Engineer: The target is a CDI immunity protein domain-containing protein from Bacillales: MDNEIYYVKDTQEKVKNMEAYYNTLGYGYFLEALNEFKNGKGFGIGYTSCYFATECTPNDEEYFGDTGVNFTTTPPVTGTEVHSIVDYKVFFEYLLKIAQEYLSIFPEDKLIVEGDLAQIKKRLGIEIRK

The starting antibody Fv, numbered sequentially along each chain, is: VH: EVQLQQSGTVLARPGASVKMSCKASGYTFTNYFMHWVKQRPGQGLEWIGTIWLRQGIISYNQKFKGKAKLTAVTSASTAYMEVSSLTNEDSAVYYCTRSPSVPKEYDNYWGQGTSVTVSS VL: DVLMTQTPLSLPVSLGDQASISCRSSQSLSRIGPIYYLEWYLQKPGQSPKLLIYKASDRASGVPDRFSGSGSGTDFTLKISRVEAEDLGVYYCFQQRGTHTFGGGTKLEIK

Predicted complex (target, then binder):
């Protein structure tokens, strides 16, 4: 009852929750989050966070499977904990969109951002589509 | 240097209201949680509520909804709490405390407390 | 509404003793992602509380290594390997999973 979790099933709702996470992160914490992602670690701010499946084992309460990224929002923003689990491809494609947005404002960070993105892609085993 | 300076001792009558302040310095006020905590004489700590101005989020312990009101003036880096309809049970020391909103910043600071005494 | 139960309520010790304080929550406080939900505080007589332990087990800056925290899920422990006079006061656990709750406190005092 007090520890109830809502798992989002609708894809468009998951995307809205990822958008809310990155809006909370803002430009001020983007590079820091990216650096944690490059190291296979999630990043949280305030009442929202994300974490990777690889950060958990099956015996961990926060376990949600062997793959994917879990974007969470907690009370008081939501009535219960809300979990939006996306696969690595969806995660990375959205991250690329946010990174392009960031670099349009902060082009001086291009080398850092592209370097971190390349390492994230490799860690997650994502193949480039051409 | 981070400091939280709270307003002075309050002597109040039953049924009145008191508004106390917590002036923050030494950090970006809007990027941290500010909590308010109650401690009655000889008793433990009780969370009242939290204000986080980065997103304009204010939350309350259900016990204190309608009893406490949290506000802030960002330009003055000052948080406020108003406690209304005072009774003897509201006699306590009230603390403000700052906590980080991101995991890597684990410094935690407390104000010195504001003593409120409600007597007839 | 997460309940936090601390035991014991009072812990009389001699200086140099090991002390152990337990905190149990009504709901799991296991870490979810990078958010850490369980902390320990010490309030010395006449002072504001001070953070001792965050992330259930990590010592805050300036906290001596005789303090250690452990546990996960619903059961957490704070240990003091050799109690010193400056350690006397009331210890509180604190949860911040969604809502915020202090434990009832454990008074560490000289026999």
């Amino acid at each position: 009852m007090d520890n109830e979790i809502y798992y989002v099933k609708d894809t468009q709702e998951k995307v809205k929750n990822m958008e809310a996470y990155y809006n909370t992160l803002g430009y001020g914490y983007f590079l820091e989050a990216l650096n944690e992602f490059k190291n296979g670690k999630g990043f949280g701010i305030g009442y929202t966070s994300c974490y990777f499946a690889t950060e958990c084992t099956p015996n961990d309460e926060e376990y949600f499977g062997d793959t994917g990224v879990n974007f969470t929002t907690t009370p008081p923003v939501t009535g219960t904990e809300v979990h939006s689990i996306v696969d690595y491809k969806v995660f990375f494609e959205y991250l690329l969109k946010i990174a392009q947005e960031y670099l349009s404002i902060f082009p001086e960070d291009k080398l850092i951002v592209e370097g971190d993105l390349a390492q994230i892609k490799k860690r997650l085993g994502i193949e480039i589509r051409k | 240097e981070v400091q939280l300076q709270q307003s002075g001792t309050v002597l109040a009558r039953p049924g009145a209201s008191v508004k106390m302040s917590c002036k923050a310095s030494g950090y970006t006020f809007t990027n941290y949680f500010m909590h308010w905590v109650k401690q009655r004489p000889g008793q433990g700590l009780e969370w009242i509520g939290t204000i986080w101005l980065r997103q304009g989020i204010i939350s309350y312990n259900q016990k204190f909804k309608g009893k406490a009101k949290l506000t802030a003036v960002t330009s003055a880096s000052t948080a406020y709490m108003e406690v209304s309809s005072l009774t003897n049970e509201d006699s306590a020391v009230y603390y403000c405390t700052r906590s980080p909103s991101v995991p890597k910043e684990y410094d935690n600071y407390w104000g010195q407390g504001t003593s409120v005494t409600v007597s007839s | 509404d997460v309940l936090m139960t601390q035991t014991p309520l009072s812990l009389p010790v001699s200086l140099g003793d090991q002390a152990s304080i337990s905190c149990r929550s009504s709901q799991s406080l296991s870490r979810i992602g990078p958010i850490y939900y369980l902390e320990w505080y010490l309030q010395k007589p006449g002072q504001s509380p001070k953070l001792l332990i965050y992330k259930a087990s990590d010592r805050a800056s300036g906290v001596p290594d005789r303090f250690s925290g452990s546990g996960s899920g619903t059961d957490f422990t704070l240990k003091i390997s050799r109690v010193e006079a400056e350690d006397l006061g009331v210890y509180y656990c604190f949860q911040q999973r969604g809502t915020h709750t202090f434990g009832g406190g454990t008074k560490l005092e000289i026999k």

Analyst: All structures and mutation effects here are computed predictions, not measurements.

Engineer: In the first round, is binding lost with light S30N and G33H?

Analyst: No, it's predicted to be preserved. Both CDR-L1 positions only graze the target before and after. Heavy Asn31 gains a hydrogen bond to target Tyr29, while light Pro34 leaves target Gly42 and Phe43, perhaps an even trade. The start remains the running best.

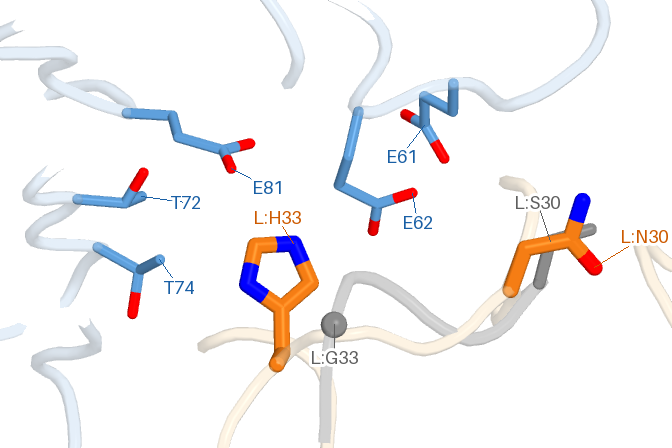
Light S30N and G33H near target Glu61 and Glu62, with the old binder overlaid on the new pose, old side chains gray, new ones orange and target residues blue. Each close-up shows one of several predicted models, with close polar atoms joined by dashes; the text follows the consensus of the predictions, so the two can differ.

Engineer: Is heavy S101I with P103N an upgrade?

Analyst: Yes, a predicted upgrade, and both carry forward. In CDR-H3, Ile101 keeps serine's backbone hydrogen bond to target Gly46 and adds packing against target Tyr29 and Ile45. Heavy Asn103 makes no steady contact where proline brushed target Gly44. The hydrophobic packing may explain the gain, though neither mutation is isolated.

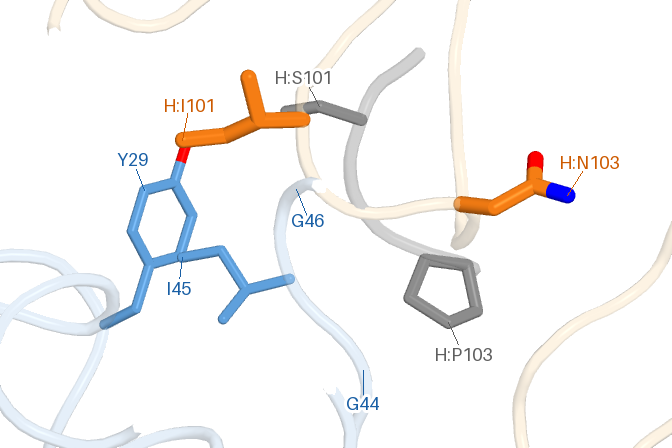
Heavy S101I and P103N beside target Tyr29, Gly44, Ile45 and Gly46.

Engineer: Say whether heavy Q55M with I101H raises binding.

Analyst: It doesn't; it lowers predicted binding sharply. Heavy Gln55 only skimmed target Thr24, so I suspect the larger, more polar histidine fits poorly where isoleucine met target Tyr29 and Ile45. The variant can't be placed reliably, leaving that unconfirmed.

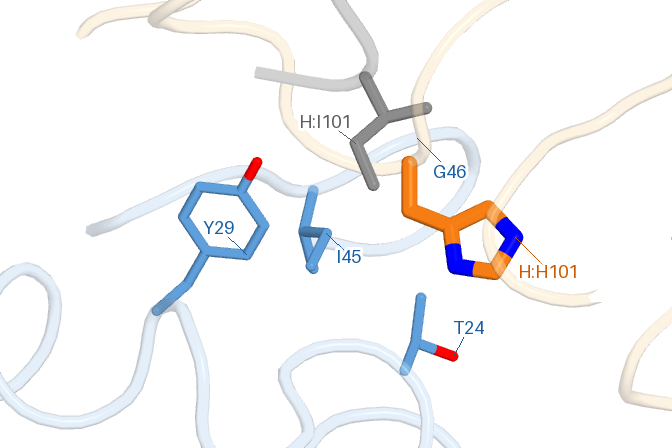
Heavy I101H with target Tyr29, Ile45 and Gly46.

Engineer: What happens to binding if we go with heavy R54I and light R97D?

Analyst: Modelled binding gets weaker. Heavy Arg54 hydrogen-bonded to the backbone of target Thr24, and light Arg97 formed salt bridges with target Glu61 and Glu81. Neither replacement holds a contact. Isoleucine's side chain cannot donate that bond, and the glutamates may repel aspartate; either could matter.

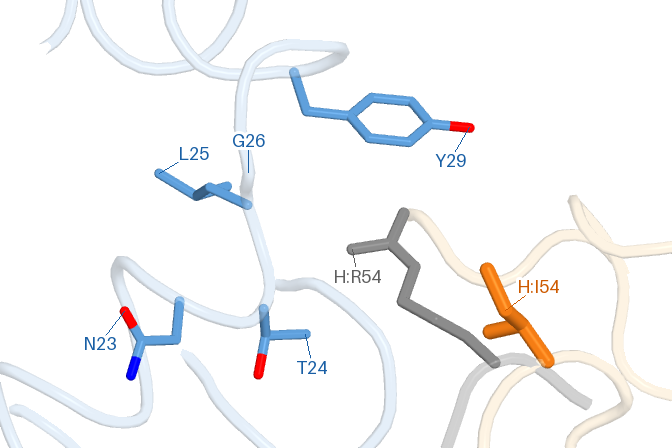
Heavy R54I near target Thr24, Leu25 and Tyr29.

Engineer: Is binding lost with light Q27N and G33L?

Analyst: No, it's expected to hold about level, and neither is kept. Light Asn27 retains packing on target Asn3 and adds a hydrogen bond, while light Leu33 rests against target Tyr51 and Glu62, which glycine hardly reached. Nearby polar contacts appear too, but light Pro34 loses packing, possibly cancelling the gains.

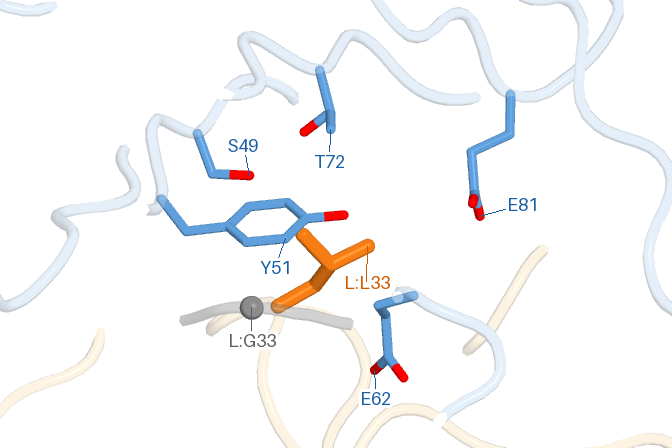
Light G33L near target Tyr51 and Glu62.

Engineer: Is heavy V102T an upgrade?

Analyst: Yes, a computed upgrade, and the new running best. Threonine has valine's branched shape and keeps its packing on target Tyr29, Phe43 and Ile45. Heavy Asn103 now hydrogen-bonds to the backbone of target Gly44 through both backbone and side chain, and heavy Lys104 trades its salt bridge with target Glu32 for packing on Glu36. The hydroxyl may help the loop settle along the target's strand.

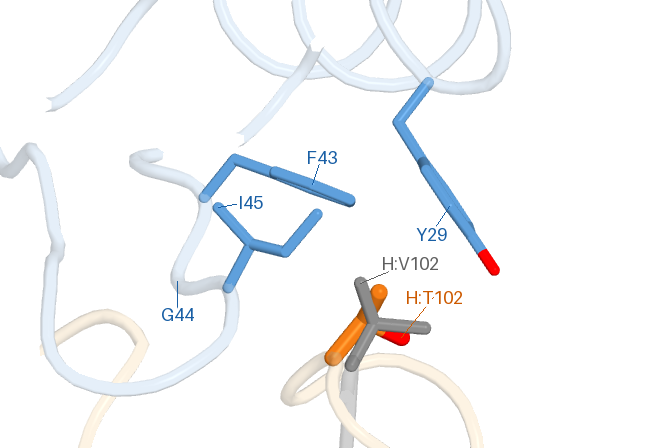
Heavy V102T with target Tyr29, Phe43, Gly44 and Ile45.

Engineer: Say whether light R97S raises binding.

Analyst: It doesn't; predicted binding is flat, so arginine stays. Serine gives up the salt bridges to target Glu61 and Glu81, which therefore seem dispensable. That points the earlier decline toward heavy R54I or the added negative charge.

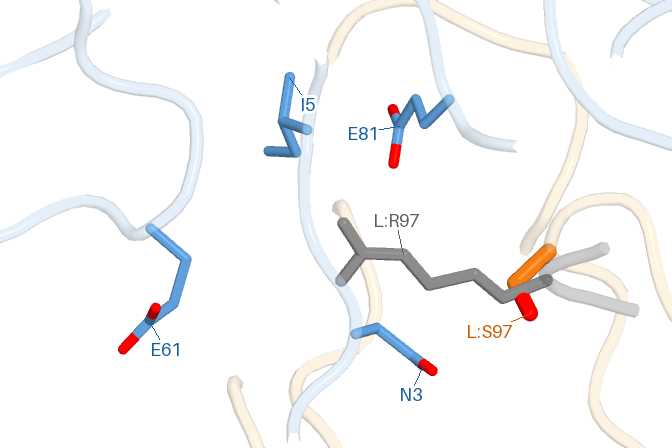
Light R97S near target Glu61 and Glu81.

Engineer: What happens to binding if we go with heavy I101G?

Analyst: It weakens in the prediction. Glycine keeps the backbone bond to target Gly46 but loses the packing on Tyr29 and Ile45, suggesting that isoleucine's side chain itself contributes.

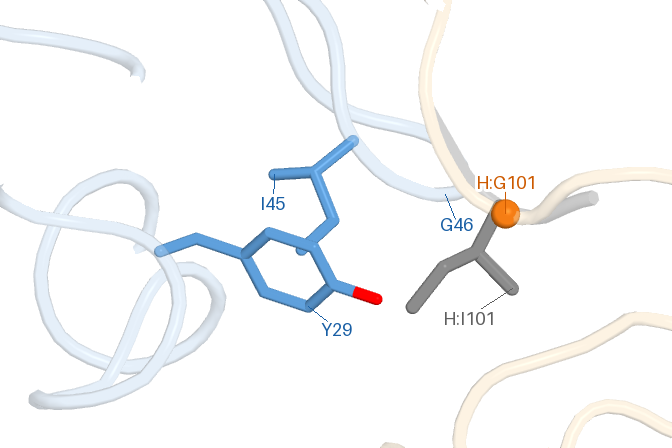
Heavy I101G beside target Tyr29, Ile45 and Gly46.

Engineer: Is binding lost with heavy N103R and light Q27M?

Analyst: Yes, computed binding declines. Arginine loses asparagine's hydrogen bonds to target Gly44, whereas methionine packs against target Asn3 as glutamine did. The lost strand pairing is the likelier cause, though this round doesn't separate the mutations.

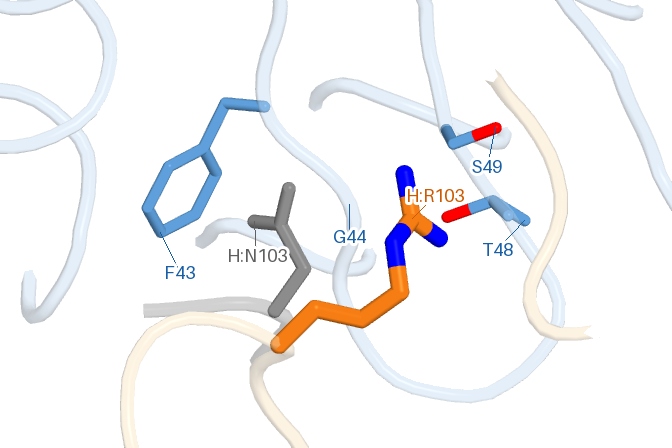
Heavy N103R near target Phe43 and Gly44.

Engineer: Is heavy W52H with T102R an upgrade?

Analyst: No, a large predicted downgrade, with no trustworthy pose. Heavy Trp52 lay against target Thr24, Gly46 and Tyr47, and heavy Thr102 against target Tyr29, Phe43 and Ile45. A long, charged arginine may not fit that hydrophobic patch, but histidine could also contribute.

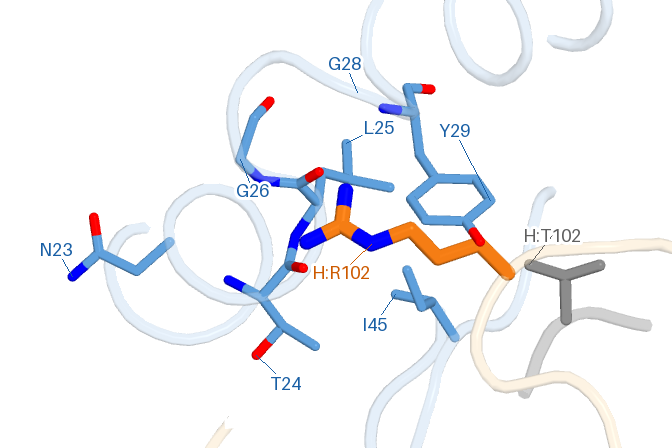
Heavy T102R, overlaid on the earlier design's pose, near target Tyr29 and Ile45.

Engineer: Say whether heavy W52D with I58F raises binding.

Analyst: It does in the prediction, and both join the running best. In CDR-H2, Asp52 only brushes target Gly46 and Tyr47, where tryptophan packed, and Phe58 just reaches target Pro76, where isoleucine had no steady contact. Light Gln27 gains packing on target Asp2, but the contacts don't really explain the improvement.

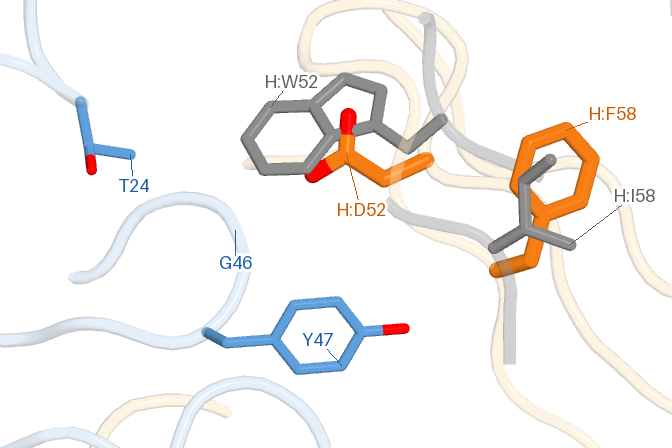
Heavy W52D and I58F with target Thr24, Gly46 and Tyr47.

Engineer: What happens to binding if we go with heavy T102M and light R97K?

Analyst: Predicted binding gets much weaker. Methionine keeps target Tyr29 and Phe43 but loses Ile45, and heavy Lys104 loses its hydrogen bond to target Gly42. Light Lys97 bridges to target Glu61 instead of Glu81. Since serine was tolerated there, methionine's longer, unbranched shape is my main suspect.

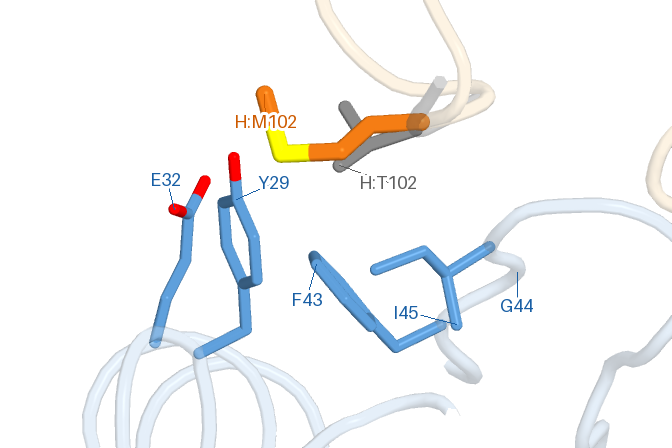
Heavy T102M beside target Tyr29, Phe43 and Ile45.

Engineer: Is binding lost with heavy T102V and N103F?

Analyst: Yes, modelled binding declines. Valine covers the same patch as threonine, but phenylalanine loses the hydrogen bonds to target Gly44, and heavy Lys104 loses contacts with target Glu36, Gly42 and Phe43. Valine already trailed threonine, so both mutations may cost something.

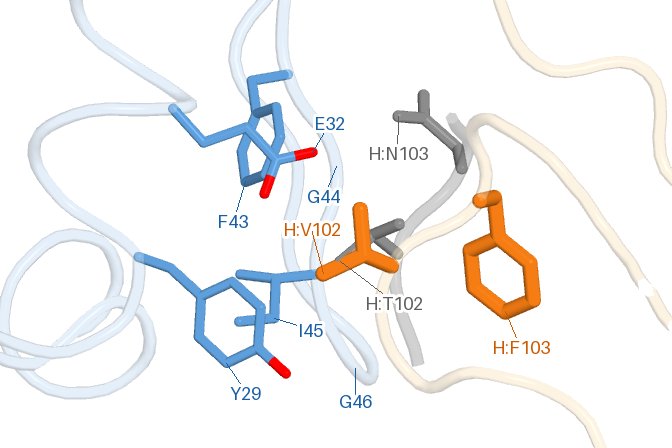
Heavy T102V and N103F near target Tyr29, Phe43, Gly44 and Ile45.

Engineer: Is heavy T102G an upgrade?

Analyst: No, a steep computed downgrade. Without a side chain, the position scarcely reaches target Tyr29, Phe43 and Ile45, and heavy Lys104 loses its hold on target Gly42 and Phe43. Threonine probably both fills the patch and steadies the loop.

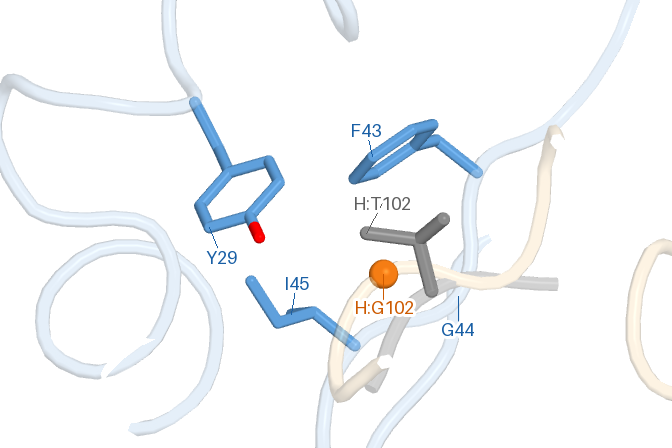
Heavy T102G with target Tyr29, Phe43 and Ile45.

Engineer: Which design is best overall?

Analyst: The one with heavy W52D, I58F, S101I, V102T and P103N, predicted to be far better than the start, with a confidently modelled interface: VH: EVQLQQSGTVLARPGASVKMSCKASGYTFTNYFMHWVKQRPGQGLEWIGTIDLRQGIFSYNQKFKGKAKLTAVTSASTAYMEVSSLTNEDSAVYYCTRSPITNKEYDNYWGQGTSVTVSS VL: DVLMTQTPLSLPVSLGDQASISCRSSQSLSRIGPIYYLEWYLQKPGQSPKLLIYKASDRASGVPDRFSGSGSGTDFTLKISRVEAEDLGVYYCFQQRGTHTFGGGTKLEIK

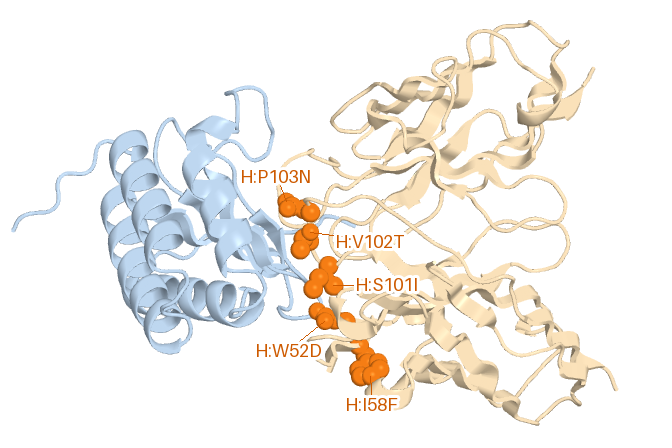
The whole final complex, target pale blue and binder pale orange, with side chains that differ from the start as orange spheres.

Engineer: What does this target want from a binder?

Analyst: The predictions favor a CDR-H3 lying along target Gly42 to Gly46. That means hydrophobic isoleucine at heavy 101, small, branched threonine at 102 against target Tyr29, Phe43 and Ile45, and asparagine at 103 bonding to target Gly44, with heavy Lys104 bridging to target Glu36. In CDR-H2, they favor Asp52 and Phe58 as a pair, and possibly Arg54 for its bonds to the target's backbone.

They disfavor glycine at heavy 101 or 102 and, judging only from paired mutations, bulkier replacements at 101 through 103. The light chain positions tried seem more tolerant, though negative charge facing target Glu61 and Glu81 may be worth avoiding.